# Nanobody design against chromosomal protein MC1

The starting design was a 115-residue nanobody (VHH) modelled against chromosomal protein MC1. All structures here are computed models, and the binding outcomes are predictions drawn from them, not measurements. Residues are numbered sequentially along each chain, not by an antibody scheme.

Target sequence: SNTRNFVLRDEEGNEHGVFTGKQPRQAALKAANRGDGTKSNPDVIRLRERGTKKVHVFKAWKEMVEAPKNRPDWMPEKISKPFVKKEKIEKIE

Starting nanobody: EVQLVESGGGLVQTGDSLRLSCAASGSTSIINSMAWFRQAPGKQRELVARVNKYGNTDYADFAKVRFTISRDTAKQTVYLQMSSLRPEDTAVYYCAVSTILADYWGQGTQVTVSS

Predicted structure:
Amino acid sequence: SNTRNFVLRDEEGNEHGVFTGKQPRQAALKAANRGDGTKSNPDVIRLRERGTKKVHVFKAWKEMVEAPKNRPDWMPEKISKPFVKKEKIEKIE
Amino acid sequence: EVQLVESGGGLVQTGDSLRLSCAASGSTSIINSMAWFRQAPGKQRELVARVNKYGNTDYADFAKVRFTISRDTAKQTVYLQMSSLRPEDTAVYYCAVSTILADYWGQGTQVTVSS
Repeated sequence: SNTRNFVLRDEEGNEHGVFTGKQPRQAALKAANRGDGTKSNPDVIRLRERGTKKVHVFKAWKEMVEAPKNRPDWMPEKISKPFVKKEKIEKIE
Repeated sequence: EVQLVESGGGLVQTGDSLRLSCAASGSTSIINSMAWFRQAPGKQRELVARVNKYGNTDYADFAKVRFTISRDTAKQTVYLQMSSLRPEDTAVYYCAVSTILADYWGQGTQVTVSS
């Protein structure tokens, strides 16, 4: 399987839950969508791939953006969209 | 996983005050926000108040004056102080928690306000 498993690390290094996905960015976007980060004050998301000592570190936020021009009638003019920016990969001992 | 334990509900008279509490345990370090919802018989569940990890609050219009949400981050406990209670506030009140991973709900606590 090309599905990968990532655990969320908190600020103290404790690990919680499992995200599954093909790439760590997909997991980071799910976390961004659930959080309250802004572009100027983003959340920091730390994801360790299970079976490795590599921790992917992302900045994560949401912005209200214009909905597509041809949106369905039920969709509002602005929607909340998640964004992430890869900061680094840390190795843990 | 997060476990939620609600308390503080009961039967009160119009004009009374009541304080609801909800303690979270488990993966509390990844909590984004804590909230209270309510559901009266035959009605849809509705937000009462929410507070996020930065301390920002959001209230339903009916709650803005009479209800106060607060959070004790050290205890991972959210409170709803309800004052000037009215019969239309009668409902099951649910604690809700949103984490980075998922949403979690309490079993609910009944609040009944008699005339």

All three binding loops touched the target. In CDR1, Ser27 and Ser29 hydrogen-bonded to the target's His16, and Ser29 also to Asp10. Ile30 lay against the target's Leu8 and His16, and Asn32 bonded to the backbone of its helical Arg34. In CDR2, Asn52 and Tyr54 rested on the target's Asp36, while Lys53 and Tyr54 engaged its Asp43.

CDR3 gathered around the target's Arg34, with hydrogen bonds from Ser98 and the backbones of Thr99, Ile100 and Ala102, plus a salt bridge from Asp103. Ile100 also packed against the target's Leu8, Phe19 and Ala31, and Leu101 against Phe19.

## Round 1: I30V

The CDR1 mutation I30V ranked lower than the starting design. Ile30 had packed against the target's Leu8 and His16, and valine, one carbon shorter, may have reached them less well. The variant had no reliable pose to confirm this.

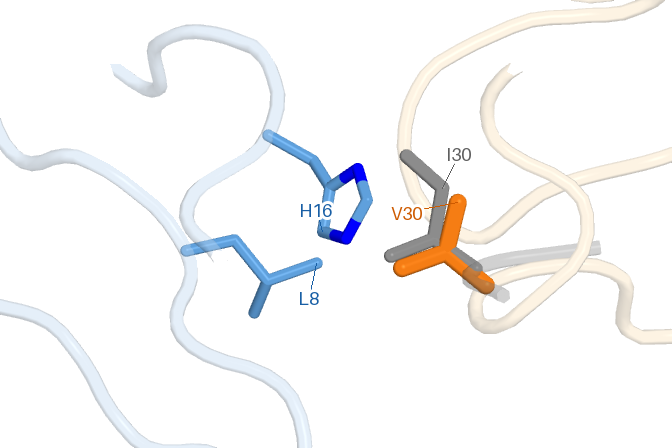
I30V beside the target's Leu8 and His16, with the old side chain in gray, the new one in orange and target residues in blue. Here and below, any dashes link polar atoms that lie close in one sampled model; the text counts only contacts that most of the models share.

## Round 2: S29H

S29H, also in CDR1, brought a large predicted loss. The small hydroxyl of Ser29 had bonded to the target's Asp10 and His16. A histidine ring probably could not fit the same geometry, though the model did not place the variant with confidence.

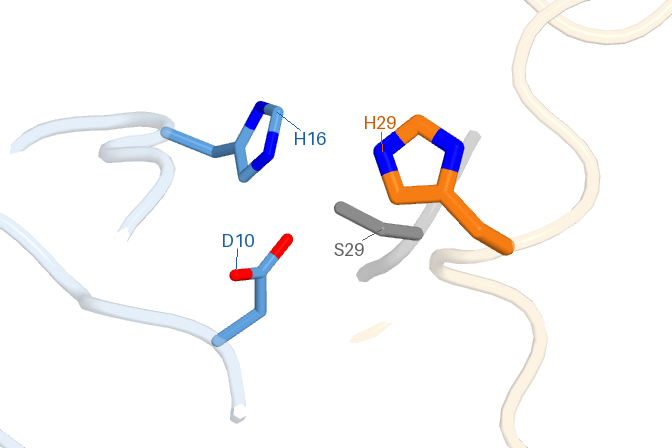
S29H with the target's Asp10 and His16.

## Round 3: S27Y

S27Y was predicted to be strongly deleterious. Ser27 in CDR1 had rested on the target's His16 and hydrogen-bonded to it. No dependable pose emerged for tyrosine, whose bulk may have crowded this edge of the interface.

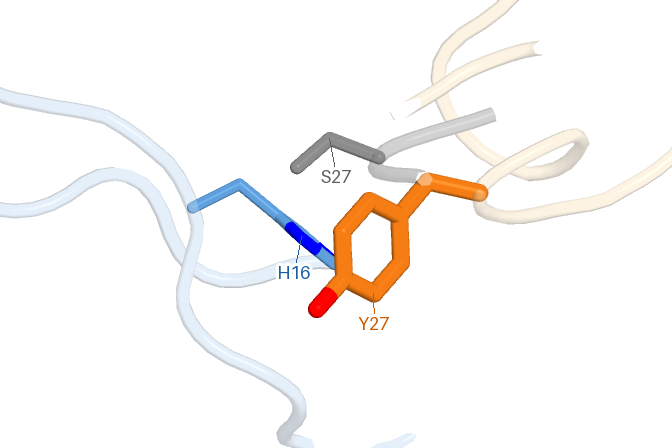
S27Y next to the target's His16.

## Round 4: A102W

In CDR3, A102W ranked far lower than the current lead, still the starting design. Ala102 had bonded to the target's Arg34 through its backbone. Tryptophan retains those atoms, so its size perhaps disturbed the loop, but the resulting pose was uncertain.

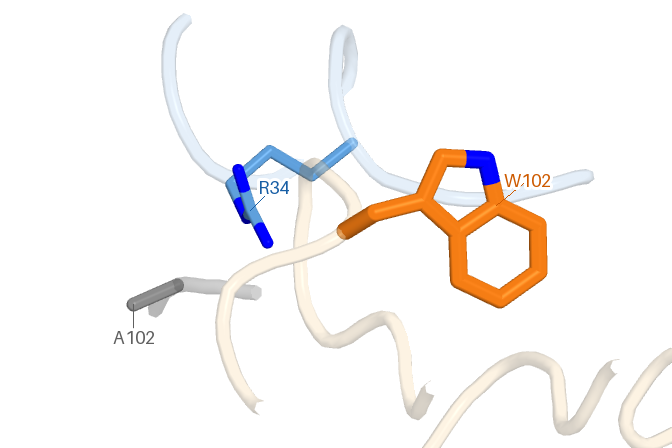
A102W, laid onto the earlier design's pose, with the target's Arg34.

## Round 5: N32G

The predicted effect of N32G was sharply negative. Asn32 had linked CDR1 to the backbone of the target's Arg34. Glycine has no side chain to offer such a bond and loosens the loop, either of which could explain why no convincing pose was found.

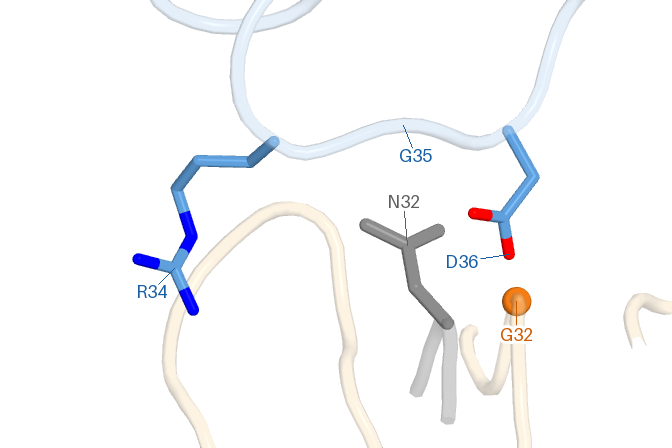
N32G near the target's Arg34, Gly35 and Asp36.

## Round 6: I100Y

I100Y in CDR3 gave a large predicted gain and became the current lead. Ile100 had packed on the target's Leu8, Phe19 and Ala31. Tyrosine kept Leu8, Ala31 and the backbone bond to Arg34, gave up Phe19 in this model, and extended to Gly35, Ile45 and Asp43, hydrogen-bonding to the last.

The site appeared to suit a long aromatic side chain with a polar tip, able to cover hydrophobic surface and meet a carboxylate beyond it.

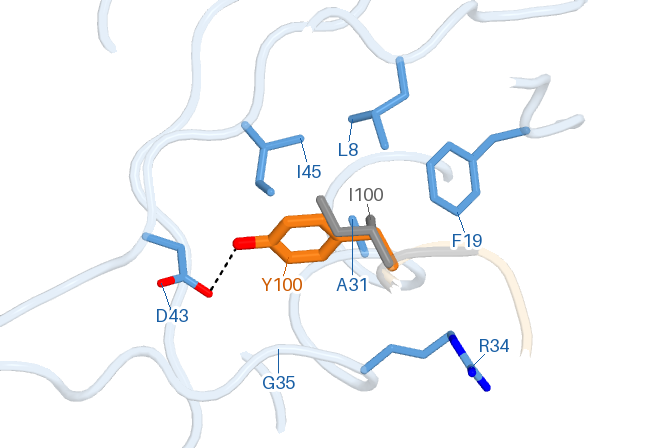
I100Y among the target's Leu8, Phe19, Ala31, Arg34, Gly35, Asp43 and Ile45.

## Round 7: S29G

Made on the Tyr100 lead, S29G was expected to hurt binding. Ser29's hydrogen bonds to the target's Asp10 and His16 vanished, and glycine only grazed His16. The binder's Ser27 bond and Ile30 packing to His16 went too. New packing, of Ile30 on the target's Asp10 and Tyr100 on Phe19 and Arg34, apparently did not compensate. With round 2, this suggested that position 29 needed a small hydrogen-bonding side chain.

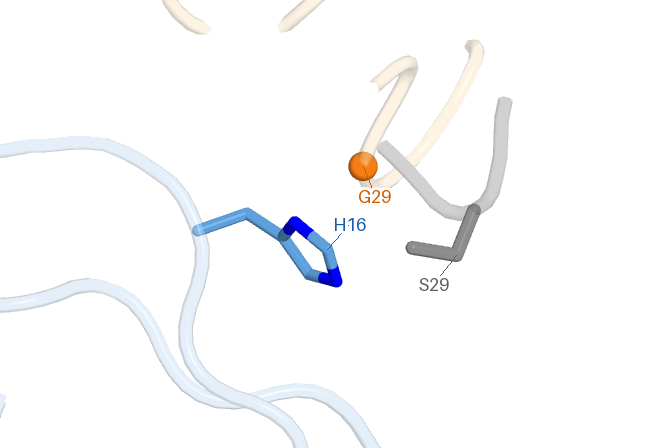
S29G with the target's His16, the old binder laid onto the new pose.

## Round 8: L101V

L101V was predicted to be neutral, and the current lead stayed. Leu101 in CDR3 had lain on the target's Gly17 and Phe19, whereas valine lay on His16 and Gly17. The binder's Ser27 lost its hold on His16, and Ser98 its bond to Arg34. Those contacts seemed dispensable here, and a smaller hydrophobic residue was tolerated.

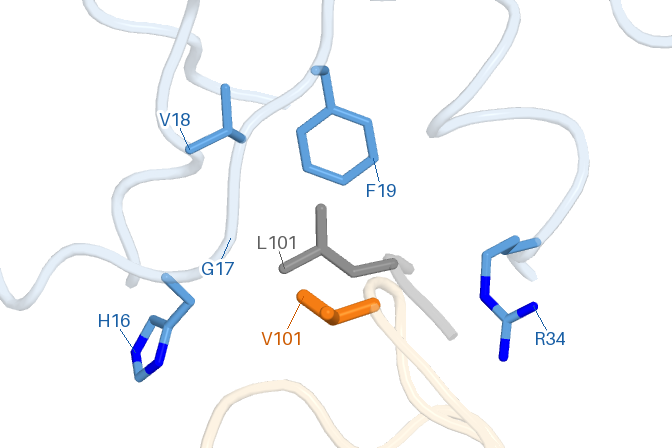
L101V with the target's His16, Gly17, Val18, Phe19 and Arg34.

## Round 9: D103S

D103S ranked far below the current lead. Asp103 in CDR3 had formed a salt bridge with the target's Arg34, which short, uncharged serine cannot do. The variant's pose was unreliable, but the missing charge pair was the likeliest cause.

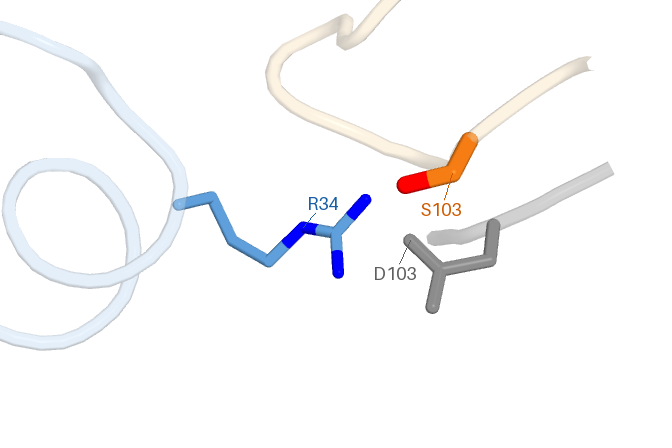
D103S beside the target's Arg34.

## Round 10: A102P

A heavy predicted loss followed A102P, and the model settled on no clear pose. Proline lacks an amide hydrogen and restricts the backbone, so it may have upset the bond between Ala102 and the target's Arg34. Like tryptophan, it plausibly distorted a stretch of CDR3 that accommodated alanine.

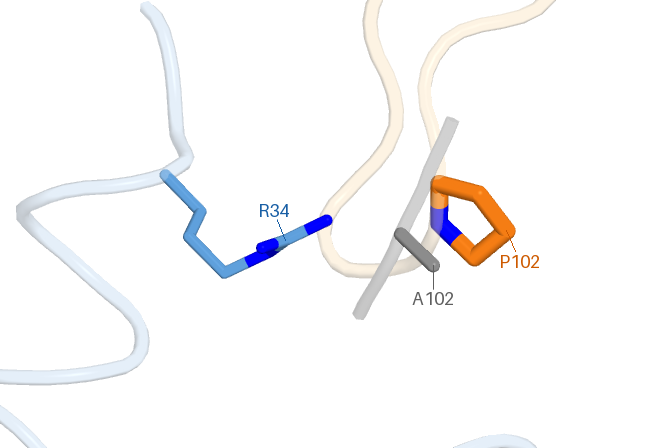
A102P beside the target's Arg34.

## Round 11: T99W

T99W was expected to hurt considerably. Thr99 was another CDR3 residue whose backbone had bonded to the target's Arg34. A large indole may have pushed the loop out of position, although without a trustworthy pose the cause stayed open.

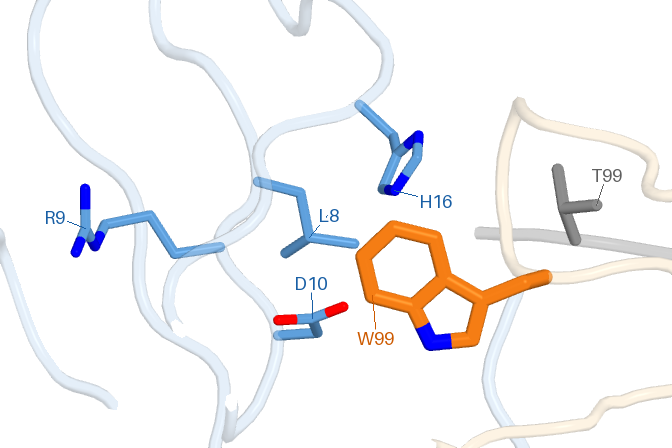
T99W with the target's Leu8, Arg9, Asp10 and His16.

## Round 12: I30E

I30E was predicted to be highly deleterious. It put a carboxylate where Ile30 had packed on the target's Leu8 and His16, not far from Asp10. The variant could not be placed reliably, but burying a charge near another acid would probably be costly.

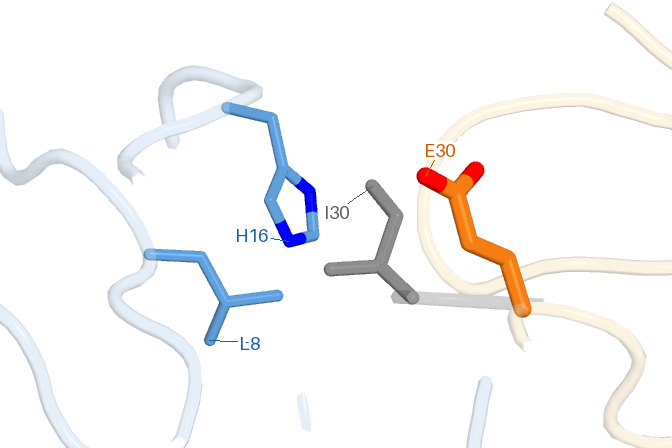
I30E with the target's Leu8 and His16.

## Round 13: N32D

N32D ranked much lower and yielded no credible pose. Aspartate matches asparagine in shape but lacks the side-chain donor that may have served the bond to the target's Arg34 backbone. It also brought negative charge near the target's Asp36. Loss of the amide would account for both this result and round 5.

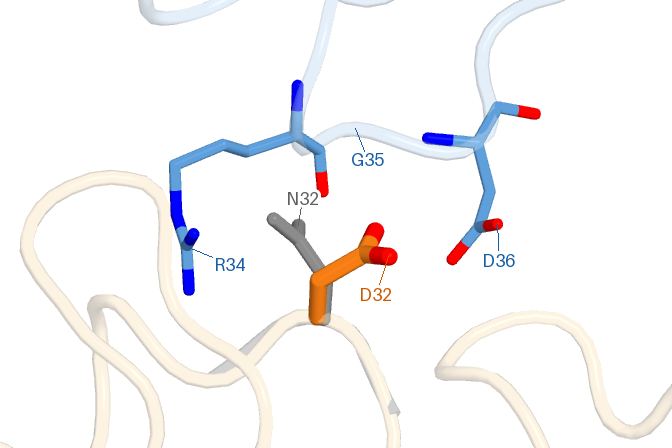
N32D, laid onto the earlier design's pose, with the target's Arg34, Gly35 and Asp36.

## Round 14: I30P

For I30P, the predicted effect was strongly negative. Proline packed on the target's Asp10 and His16, where isoleucine had packed on Leu8 and His16. The binder's Ser27 left His16 and Ser29 lost its bond to Asp10, while Thr28 gained a backbone bond to His16 and Tyr100 touched Arg34. Proline seemed to rearrange CDR1, and like valine and glutamate it could not reproduce isoleucine's hydrophobic reach.

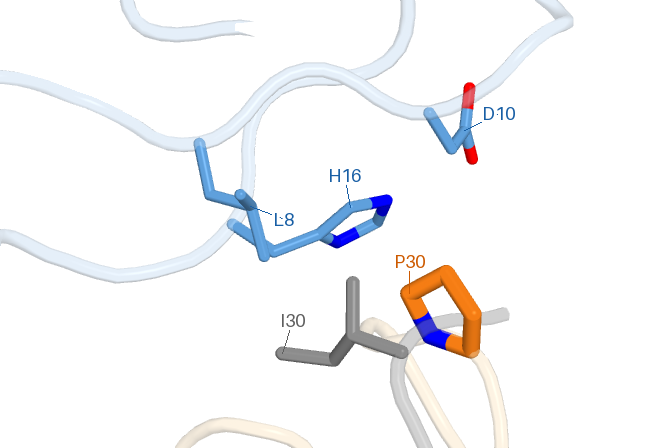
I30P with the target's Leu8, Asp10 and His16.

## Round 15: L101F

L101F ranked higher and became the current lead, carrying Tyr100 with it. Leucine had touched the target's Gly17 and Phe19, and phenylalanine added Leu8, His16 and Val18. The binder's Tyr100 also gained packing on Phe19, while Ser27 let go of His16 and Ile30 of Leu8. A broad, flat ring lying across the target's strands probably outweighed those CDR1 losses.

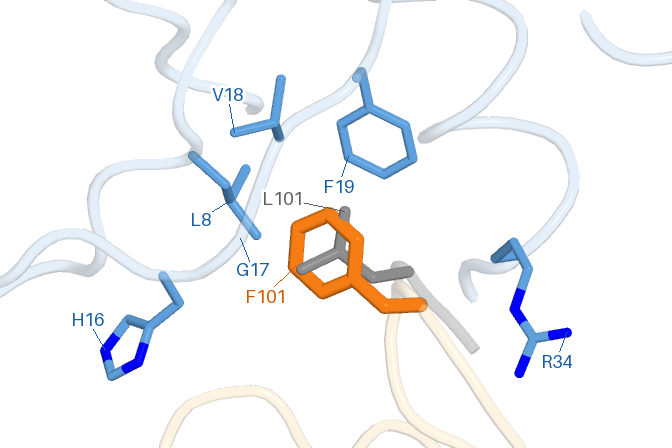
L101F with the target's Leu8, His16, Gly17, Val18, Phe19 and Arg34.

## Round 16: F101S

Against the new lead, F101S produced a large predicted loss. Serine merely brushed the target's Gly17, Phe19 and Arg34, giving up the ring's packing on Leu8 and His16 through Phe19. The binder's Ser27 regained His16 and Ile30 regained Leu8, but this did not rescue it. Position 101 apparently needed hydrophobic surface, which valine and leucine supplied in part and phenylalanine more fully.

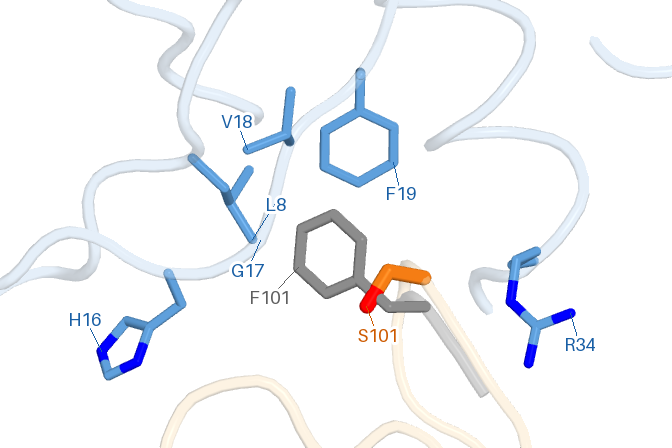
F101S with the target's Leu8, His16, Gly17, Val18, Phe19 and Arg34.

## Round 17: Y100I

Y100I, restoring the original residue alongside Phe101, ranked far lower. Tyr100 had packed on the target's Leu8, Phe19, Ala31, Gly35 and Ile45 and bonded to Asp43. Isoleucine is shorter and has no hydroxyl, and no firm pose was obtained. The result agreed with round 6 and suggested that Phe101 could not stand in for the tyrosine.

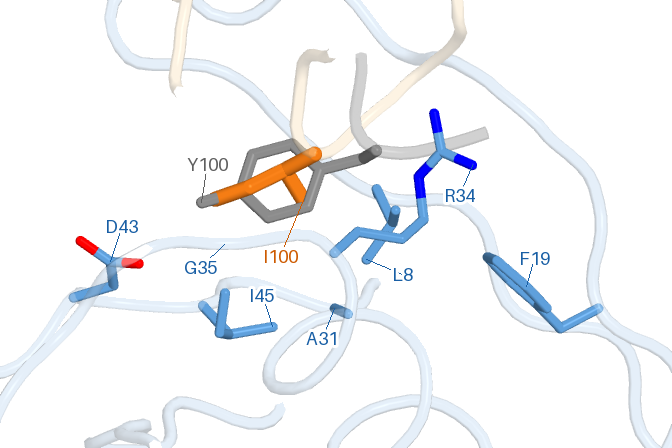
Y100I among the target's Leu8, Phe19, Ala31, Arg34, Gly35, Asp43 and Ile45.

## Round 18: Y100G

Y100G was also expected to hurt badly. Glycine removed the side chain that had spanned the target's hydrophobic patch and reached Asp43, and it probably made CDR3 more flexible. The pose was too uncertain to separate these effects.

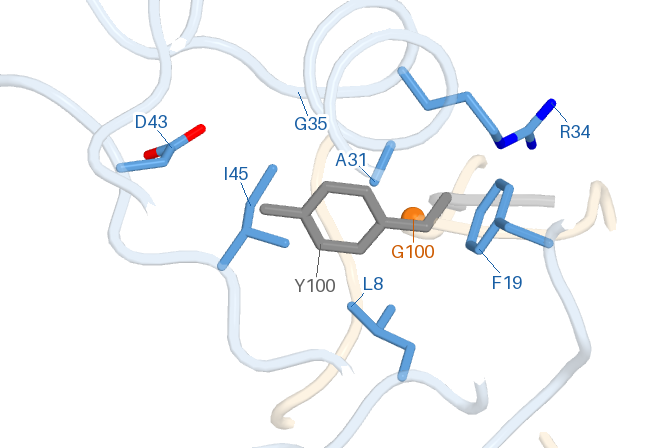
Y100G among the target's Leu8, Phe19, Ala31, Arg34, Gly35, Asp43 and Ile45.

## The final design

The best design was the lead from round 15, carrying I100Y and L101F. It ranked far higher than the start, with a confidently predicted interface.

Final nanobody: EVQLVESGGGLVQTGDSLRLSCAASGSTSIINSMAWFRQAPGKQRELVARVNKYGNTDYADFAKVRFTISRDTAKQTVYLQMSSLRPEDTAVYYCAVSTYFADYWGQGTQVTVSS

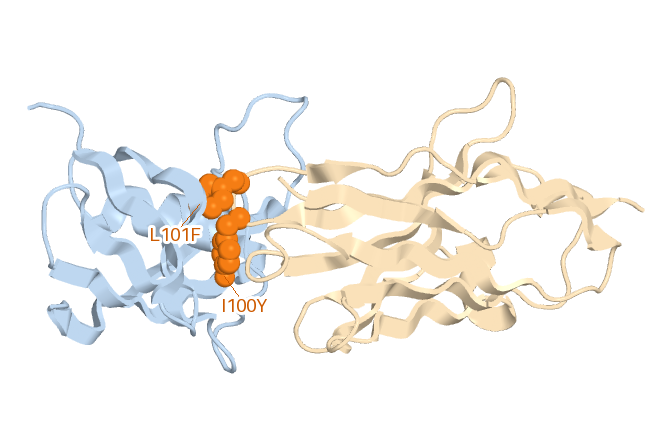
The whole final complex, with the target in pale blue, the binder in pale orange and side chains that differ from the start as orange spheres.

## What this target wants from a binder

The predictions favored neighboring aromatic residues in CDR3. Tyrosine at binder position 100 covered the target's Leu8, Phe19, Ala31, Gly35 and Ile45 and bonded to Asp43. Phenylalanine at 101 lay across Leu8 and His16 through Phe19, where smaller hydrophobic residues ranked lower and serine far lower.

Around the target's Arg34, the models favored the charge of the binder's Asp103, the amide of Asn32, and compact Thr99 and Ala102, which bonded through their backbones. Toward the target's Asp10 and His16, they preferred serine at 29 and isoleucine at 30. CDR2's Asn52, Lys53 and Tyr54 engaged the target's Asp36 or Asp43 but were never varied, so their importance remained untested.

The predictions argued against bulky rings at binder positions 27, 29, 99 and 102, proline at 30 and 102, acids at 30 and 32, and glycine at 29, 32 and 100. Added bulk was predicted to help only at 100 and 101, where the target offered hydrophobic surface to cover.